Q: The target is a HigA family addiction module antidote protein from Acidobacteriaceae: MPIYNPAHPGLVLKDALEGANMTVTQFAGHIGVSRVTLSRVVNCRAGVTPEMSIKISQAFGQPSGDLWFKMQNAYDFWQASHKKQKPVRPLKLKVAA

The starting binder is a nanobody, numbered sequentially along its chain: QWQLVESGGGLVQAGGSLRLSCTASGFTGSPNIMGWYRQTAGNEREWVALITRSKITNYADSVKGRFTISRDNAKNTVYLQMNSLKPEDTAVYYCTAKILYASGEVDNYWGQGTPVTVSS

Where do they meet?

A: The site is largely helical. The binder's CDR2 lies along target Val12, Asp15 and Gly19, its CDR1 and CDR3 meet Ala16 and Phe60, and its framework covers Pro63, Leu67 and Met71. All structures and outcomes here are computed rather than measured.

Q: True or false: the L50K variant binds less tightly than the starting design.

A: True, far less tightly, by prediction. Leu50 in CDR2 rests against target Val12 and Met71, and with lysine no reliable complex emerges. Burying a charge in this greasy patch is probably costly.

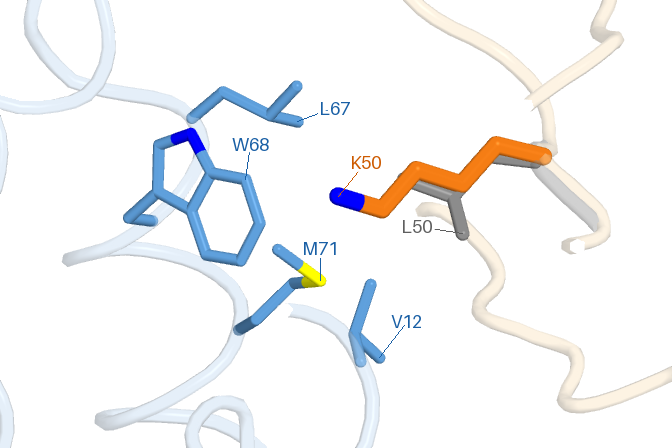
L50K overlaid on the earlier pose, with the old side chain gray, the new one orange, and target Val12, Leu67, Trp68 and Met71 blue. Here and below, any dashes link polar atoms that lie close in one sampled model; the text follows the consensus of the predictions, so the two can differ.

Q: Would N58F outcompete the running best for the target?

A: No, it is predicted to lose. Asn58 in CDR2 hydrogen-bonds to target Tyr4 and the Ala7 backbone, and touches Met71. Phenylalanine leaves the binder's placement uncertain, perhaps because the ring lacks room.

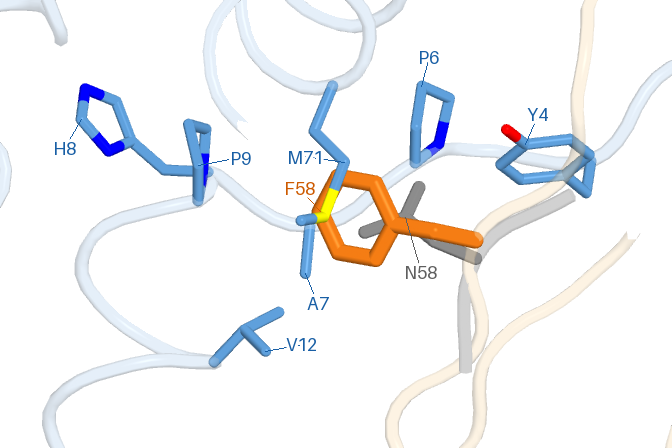
N58F beside target Tyr4, Ala7 and Met71.

Q: Is the interaction likely to be reinforced by R53S?

A: No, it is predicted to be badly undermined. Arg53 in CDR2 lies against target Gly19 and hydrogen-bonds to its backbone. Serine may be too short to reach, and the variant finds no clear position.

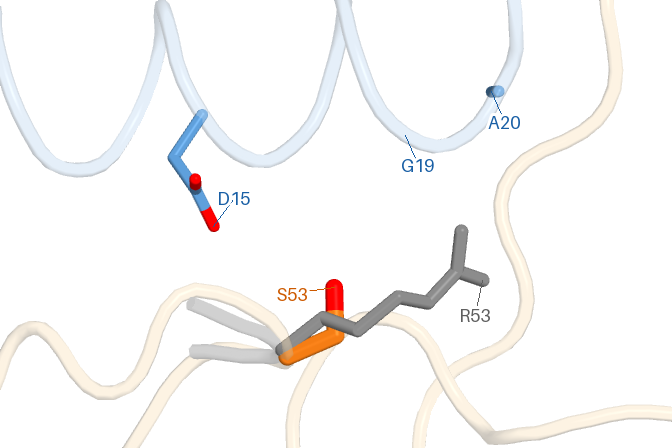
R53S overlaid on the earlier pose, near target Asp15, Gly19 and Ala20.

Q: Would N108P bind less well than the running best?

A: Yes, much less well in the prediction. Asn108 in CDR3 hydrogen-bonds to the backbone of target Phe60. Proline, which yields no dependable complex, cannot donate that bond and may also distort the loop.

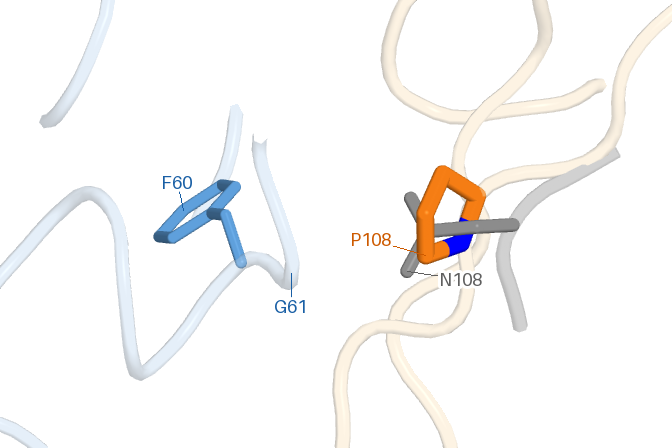
N108P overlaid on the earlier pose, near target Phe60 and Gly61.

Q: True or false: R53D loosens binding.

A: True, predicted binding is far weaker, with no settled pose. Aspartate cannot donate arginine's hydrogen bond to target Gly19, and nearby Asp15 may repel it.

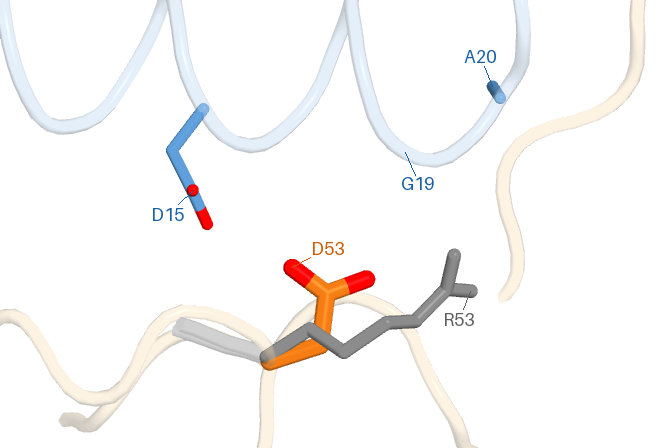
R53D overlaid on the earlier pose, near target Asp15 and Gly19.

Q: Would N32R outcompete the running best?

A: No, it is expected to lose heavily. Asn32 in CDR1 hydrogen-bonds to the backbone of target Ala16. Arginine gives no trustworthy structure, possibly because it is too long for so close an approach.

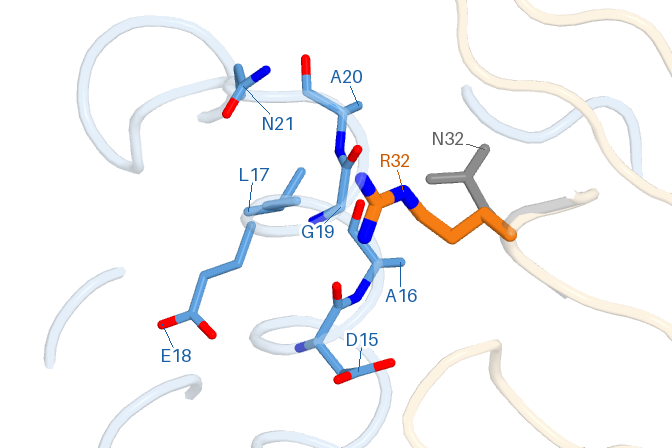
N32R overlaid on the earlier pose, near target Ala16, Gly19 and Ala20.

Q: Is N58S likely to reinforce the interaction?

A: Yes, the prediction improves, and this becomes the running best. Ser58 still touches target Met71 but gives up asparagine's hydrogen bonds to Tyr4 and Ala7. Taken with the phenylalanine result, this suggests that small size matters more here than those bonds.

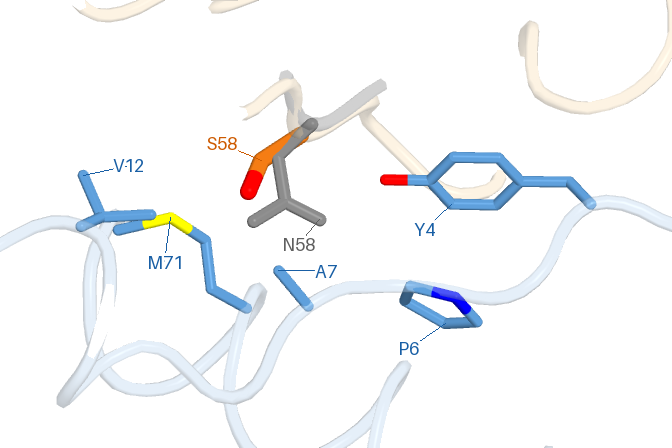
N58S beside target Tyr4, Ala7 and Met71.

Q: Would L100M+A102M bind less well than the running best?

A: Yes, far less well, as modelled. In CDR3, Leu100 nestles against target Ala16 and Phe60, while Ala102 shares a backbone hydrogen bond with target Ala20. The variant cannot be placed reliably. Longer side chains may crowd the loop, but neither mutation can be blamed alone.

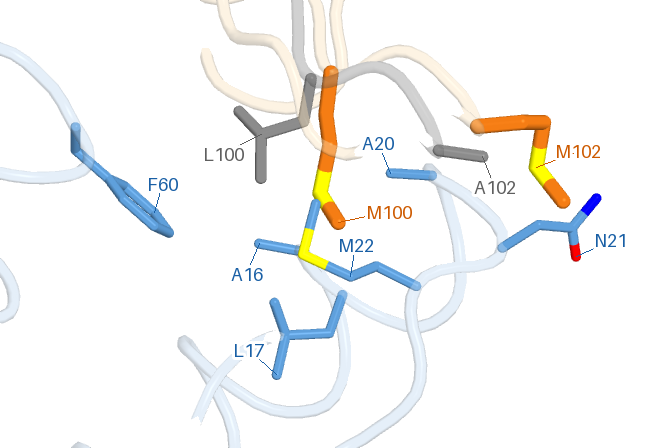
L100M+A102M overlaid on the earlier pose, near target Ala16, Ala20 and Phe60.

Q: True or false: G29F+I99R binds less tightly than the running best.

A: False; it is predicted to bind more tightly, and both mutations are carried forward. Neither position 29 in CDR1 nor 99 in CDR3 steadily touches the target, before or after. The contacts do not explain the gain or show which mutation supplies it.

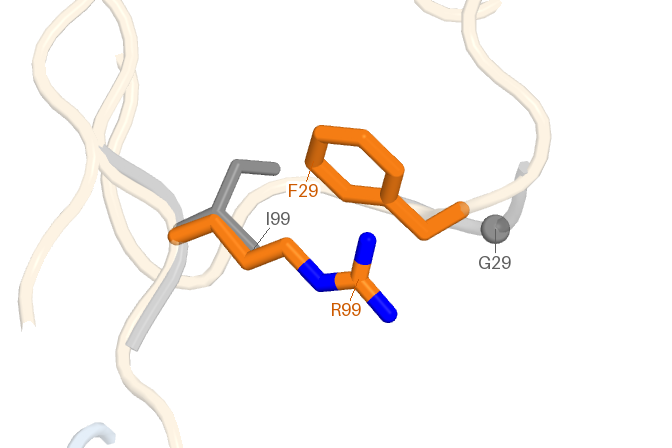
G29F+I99R, with no target residue close enough to draw.

Q: On this new background, would R53S outcompete the running best?

A: No, it again falls far behind in the prediction. Arg53 still bonds to the backbone of target Gly19, and serine again leaves the complex unresolved. The accumulated mutations apparently do not make arginine dispensable.

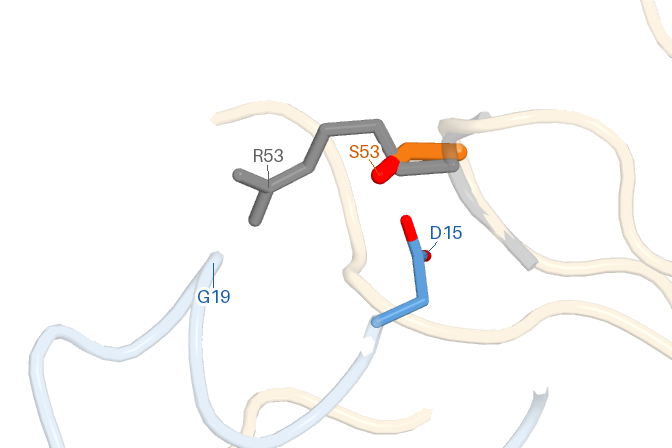
R53S overlaid on the earlier pose, near target Asp15 and Gly19.

Q: Is the interaction likely to be reinforced by N32Y+R53S?

A: No, a severe weakening is expected. The pair replaces the side chains bonding to the target backbone at Ala16 and Gly19, and no convincing pose remains. R53S is already damaging alone, so tyrosine's own effect is unclear.

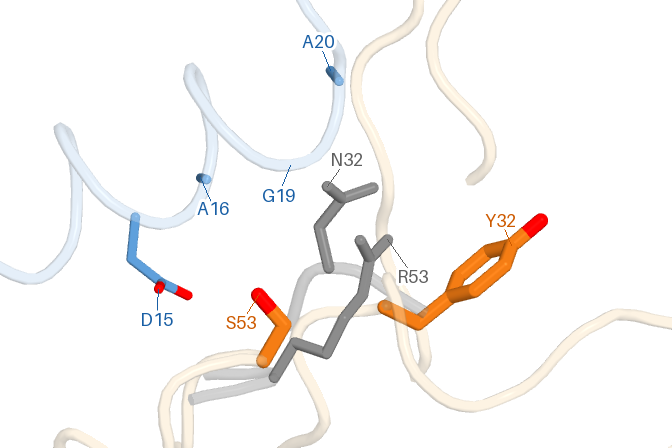
N32Y+R53S overlaid on the earlier pose, near target Ala16 and Gly19.

Q: Would T52Y+Y59F bind less well than the running best?

A: Yes, computed binding drops sharply. In CDR2, Thr52 fits against target Val12 and Asp15 and hydrogen-bonds to the latter, whereas Tyr59 now makes no lasting contact. The variant's placement is uncertain. Crowding at 52 seems the likelier cause, though the pair does not isolate it.

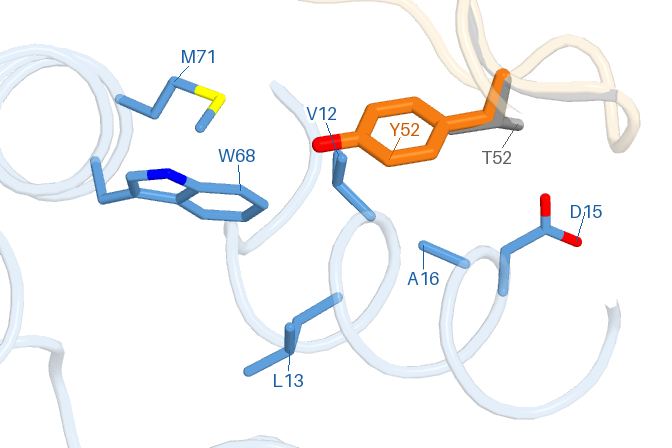
T52Y overlaid on the earlier pose, near target Val12, Asp15 and Ala16.

Q: True or false: I33V binds less tightly than the running best.

A: True, according to the prediction. Ile33 in CDR1 contacts target Ala16 and Phe60, while the shorter valine only grazes Ala16. Binder Ile56 gains contact with target Asp15, but Asn32 loses its bond to target Ala16 and Leu50 parts from target Val12. One methyl group may thus help seat neighbouring residues.

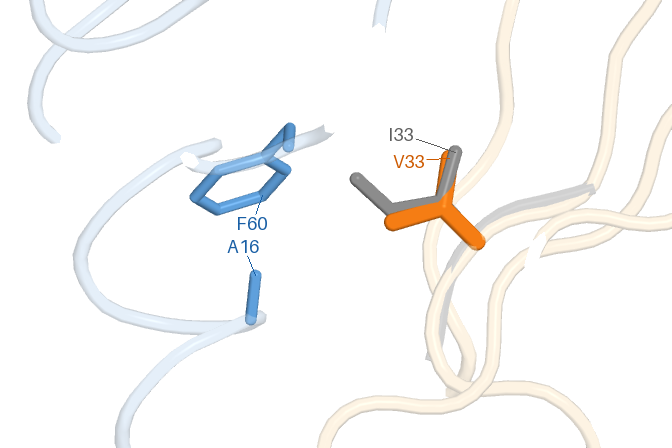
I33V beside target Ala16 and Phe60.

Q: Would K98L outcompete the running best?

A: Yes, it is predicted to, and it becomes the running best. Lys98 in CDR3 touches target Phe60 and Gln62 and bonds to the Phe60 backbone; leucine keeps only the packing against Phe60. Binder Asn32, Ile33 and Leu50 gain packing with target Ala16, Trp68 and Leu67 respectively, while binder Ile33 and Val106 leave Phe60. Removing a charge beside this hydrophobic surface plausibly outweighs the lost bond.

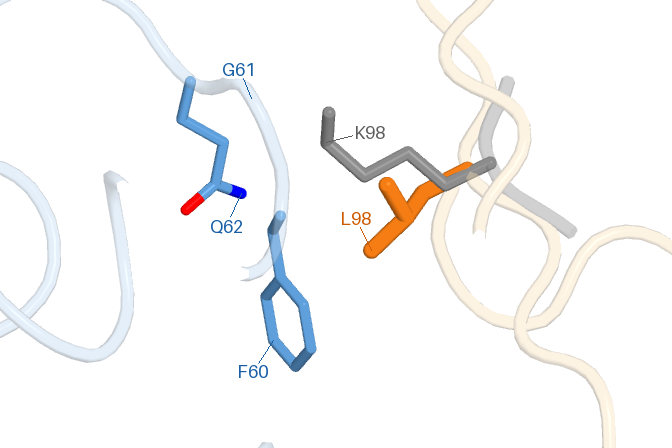
K98L beside target Phe60, Gly61 and Gln62.

Q: Is L100W likely to reinforce the interaction?

A: No, the modelled interaction is greatly undermined. Tryptophan keeps leucine's contacts with target Ala16 and Phe60 and adds Ala20 and Met22. However, binder Ala102 loses its contact with target Asn21 and its backbone hydrogen bond to Gln26. The large ring may gain its contacts by displacing the loop.

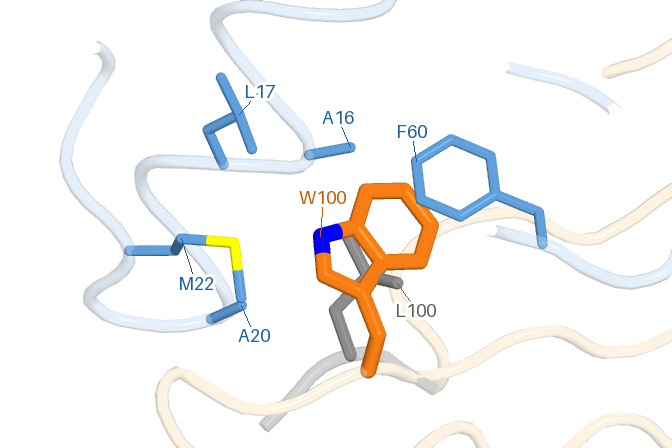
L100W beside target Ala16, Ala20, Met22 and Phe60.

Q: Would N108L bind less well than the running best?

A: No, it is expected to bind about as well, so Asn108 stays. Asparagine now bonds to the target backbone at Phe60 and Gly61. Leucine instead leans on target Gln62, and binder Val106 regains target Phe60, so packing seems to compensate.

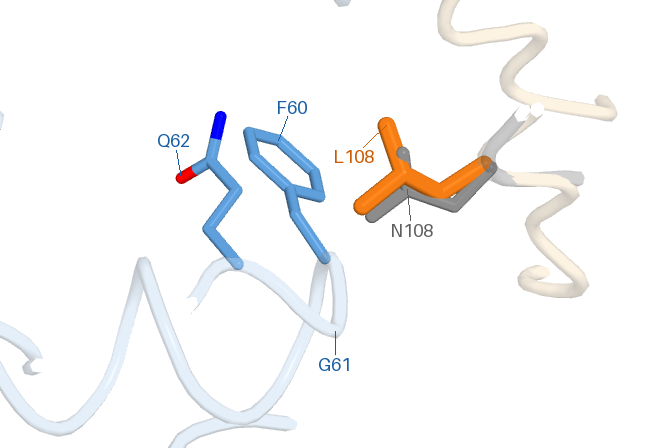
N108L beside target Phe60, Gly61 and Gln62.

Q: True or false: N108D loosens binding.

A: True, and the predicted loss is large. Aspartate merely brushes target Phe60 and Gly61. Binder Tyr59 and Val106 pick up target Tyr4 and Phe60, while Ile33 loses target Trp68. Although shaped like asparagine, aspartate probably faces backbone carbonyls with a negative charge and no hydrogen to donate, and it lacks leucine's packing.

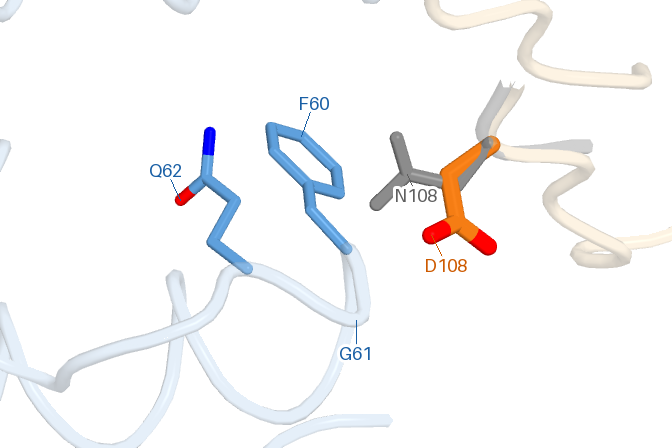
N108D beside target Phe60, Gly61 and Gln62.

Q: Would N32V+L50W outcompete the running best?

A: No, it is predicted to lose. Val32 touches target Ala16 and Gly19 but lacks asparagine's hydrogen bond. Trp50 keeps target Leu67 and Met71 and trades Val12 for Gln62 and Trp68. Binder Leu100 and Val106 gain target Ala20 and Phe60, while Ile33 loses target Trp68. The added packing apparently fails to repay the losses, and either mutation could be responsible.

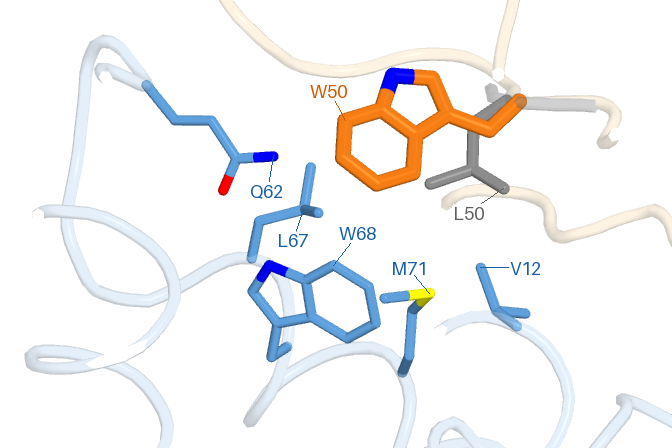
L50W beside target Val12, Gln62, Leu67, Trp68 and Met71.

Q: Which design is best overall?

A: The G29F+N58S+K98L+I99R variant, which has a confidently modelled interface and is predicted to bind far better than the start: QWQLVESGGGLVQAGGSLRLSCTASGFTFSPNIMGWYRQTAGNEREWVALITRSKITSYADSVKGRFTISRDNAKNTVYLQMNSLKPEDTAVYYCTALRLYASGEVDNYWGQGTPVTVSS

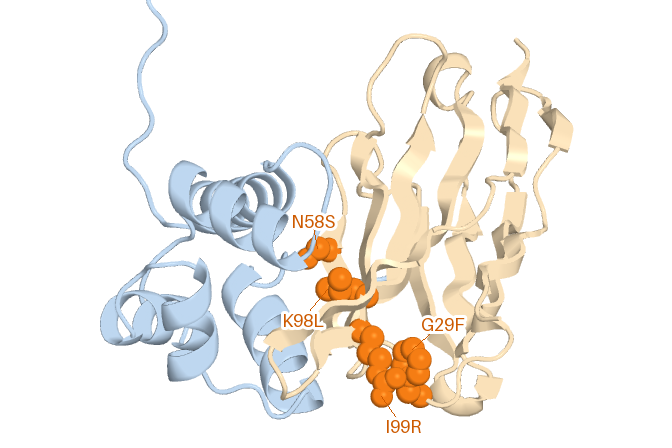
The whole complex, with the target pale blue, the binder pale orange and the G29F+N58S+K98L+I99R side chains as orange spheres.

Q: What does this target want from a binder?

A: The predictions favor medium-sized hydrophobic side chains, Ile33, Leu50, Leu98 and Leu100, over the target's patch of Val12, Ala16, Phe60, Leu67, Trp68 and Met71. Around them, they favor hydrogen bonds from Asn32, Arg53 and Asn108 to the target backbone, although leucine serves about equally at 108. Small serine suits 58, and Thr52 is probably worth keeping against target Asp15. Phe29 and Arg99 help as a pair, for unexplained reasons.

They argue against lysine at 50, aromatic bulk at 58 or 100, short replacements at 33 or 53, and proline or aspartate at 108. Extra contacts alone do not ensure better predicted binding, especially when neighbouring residues lose theirs.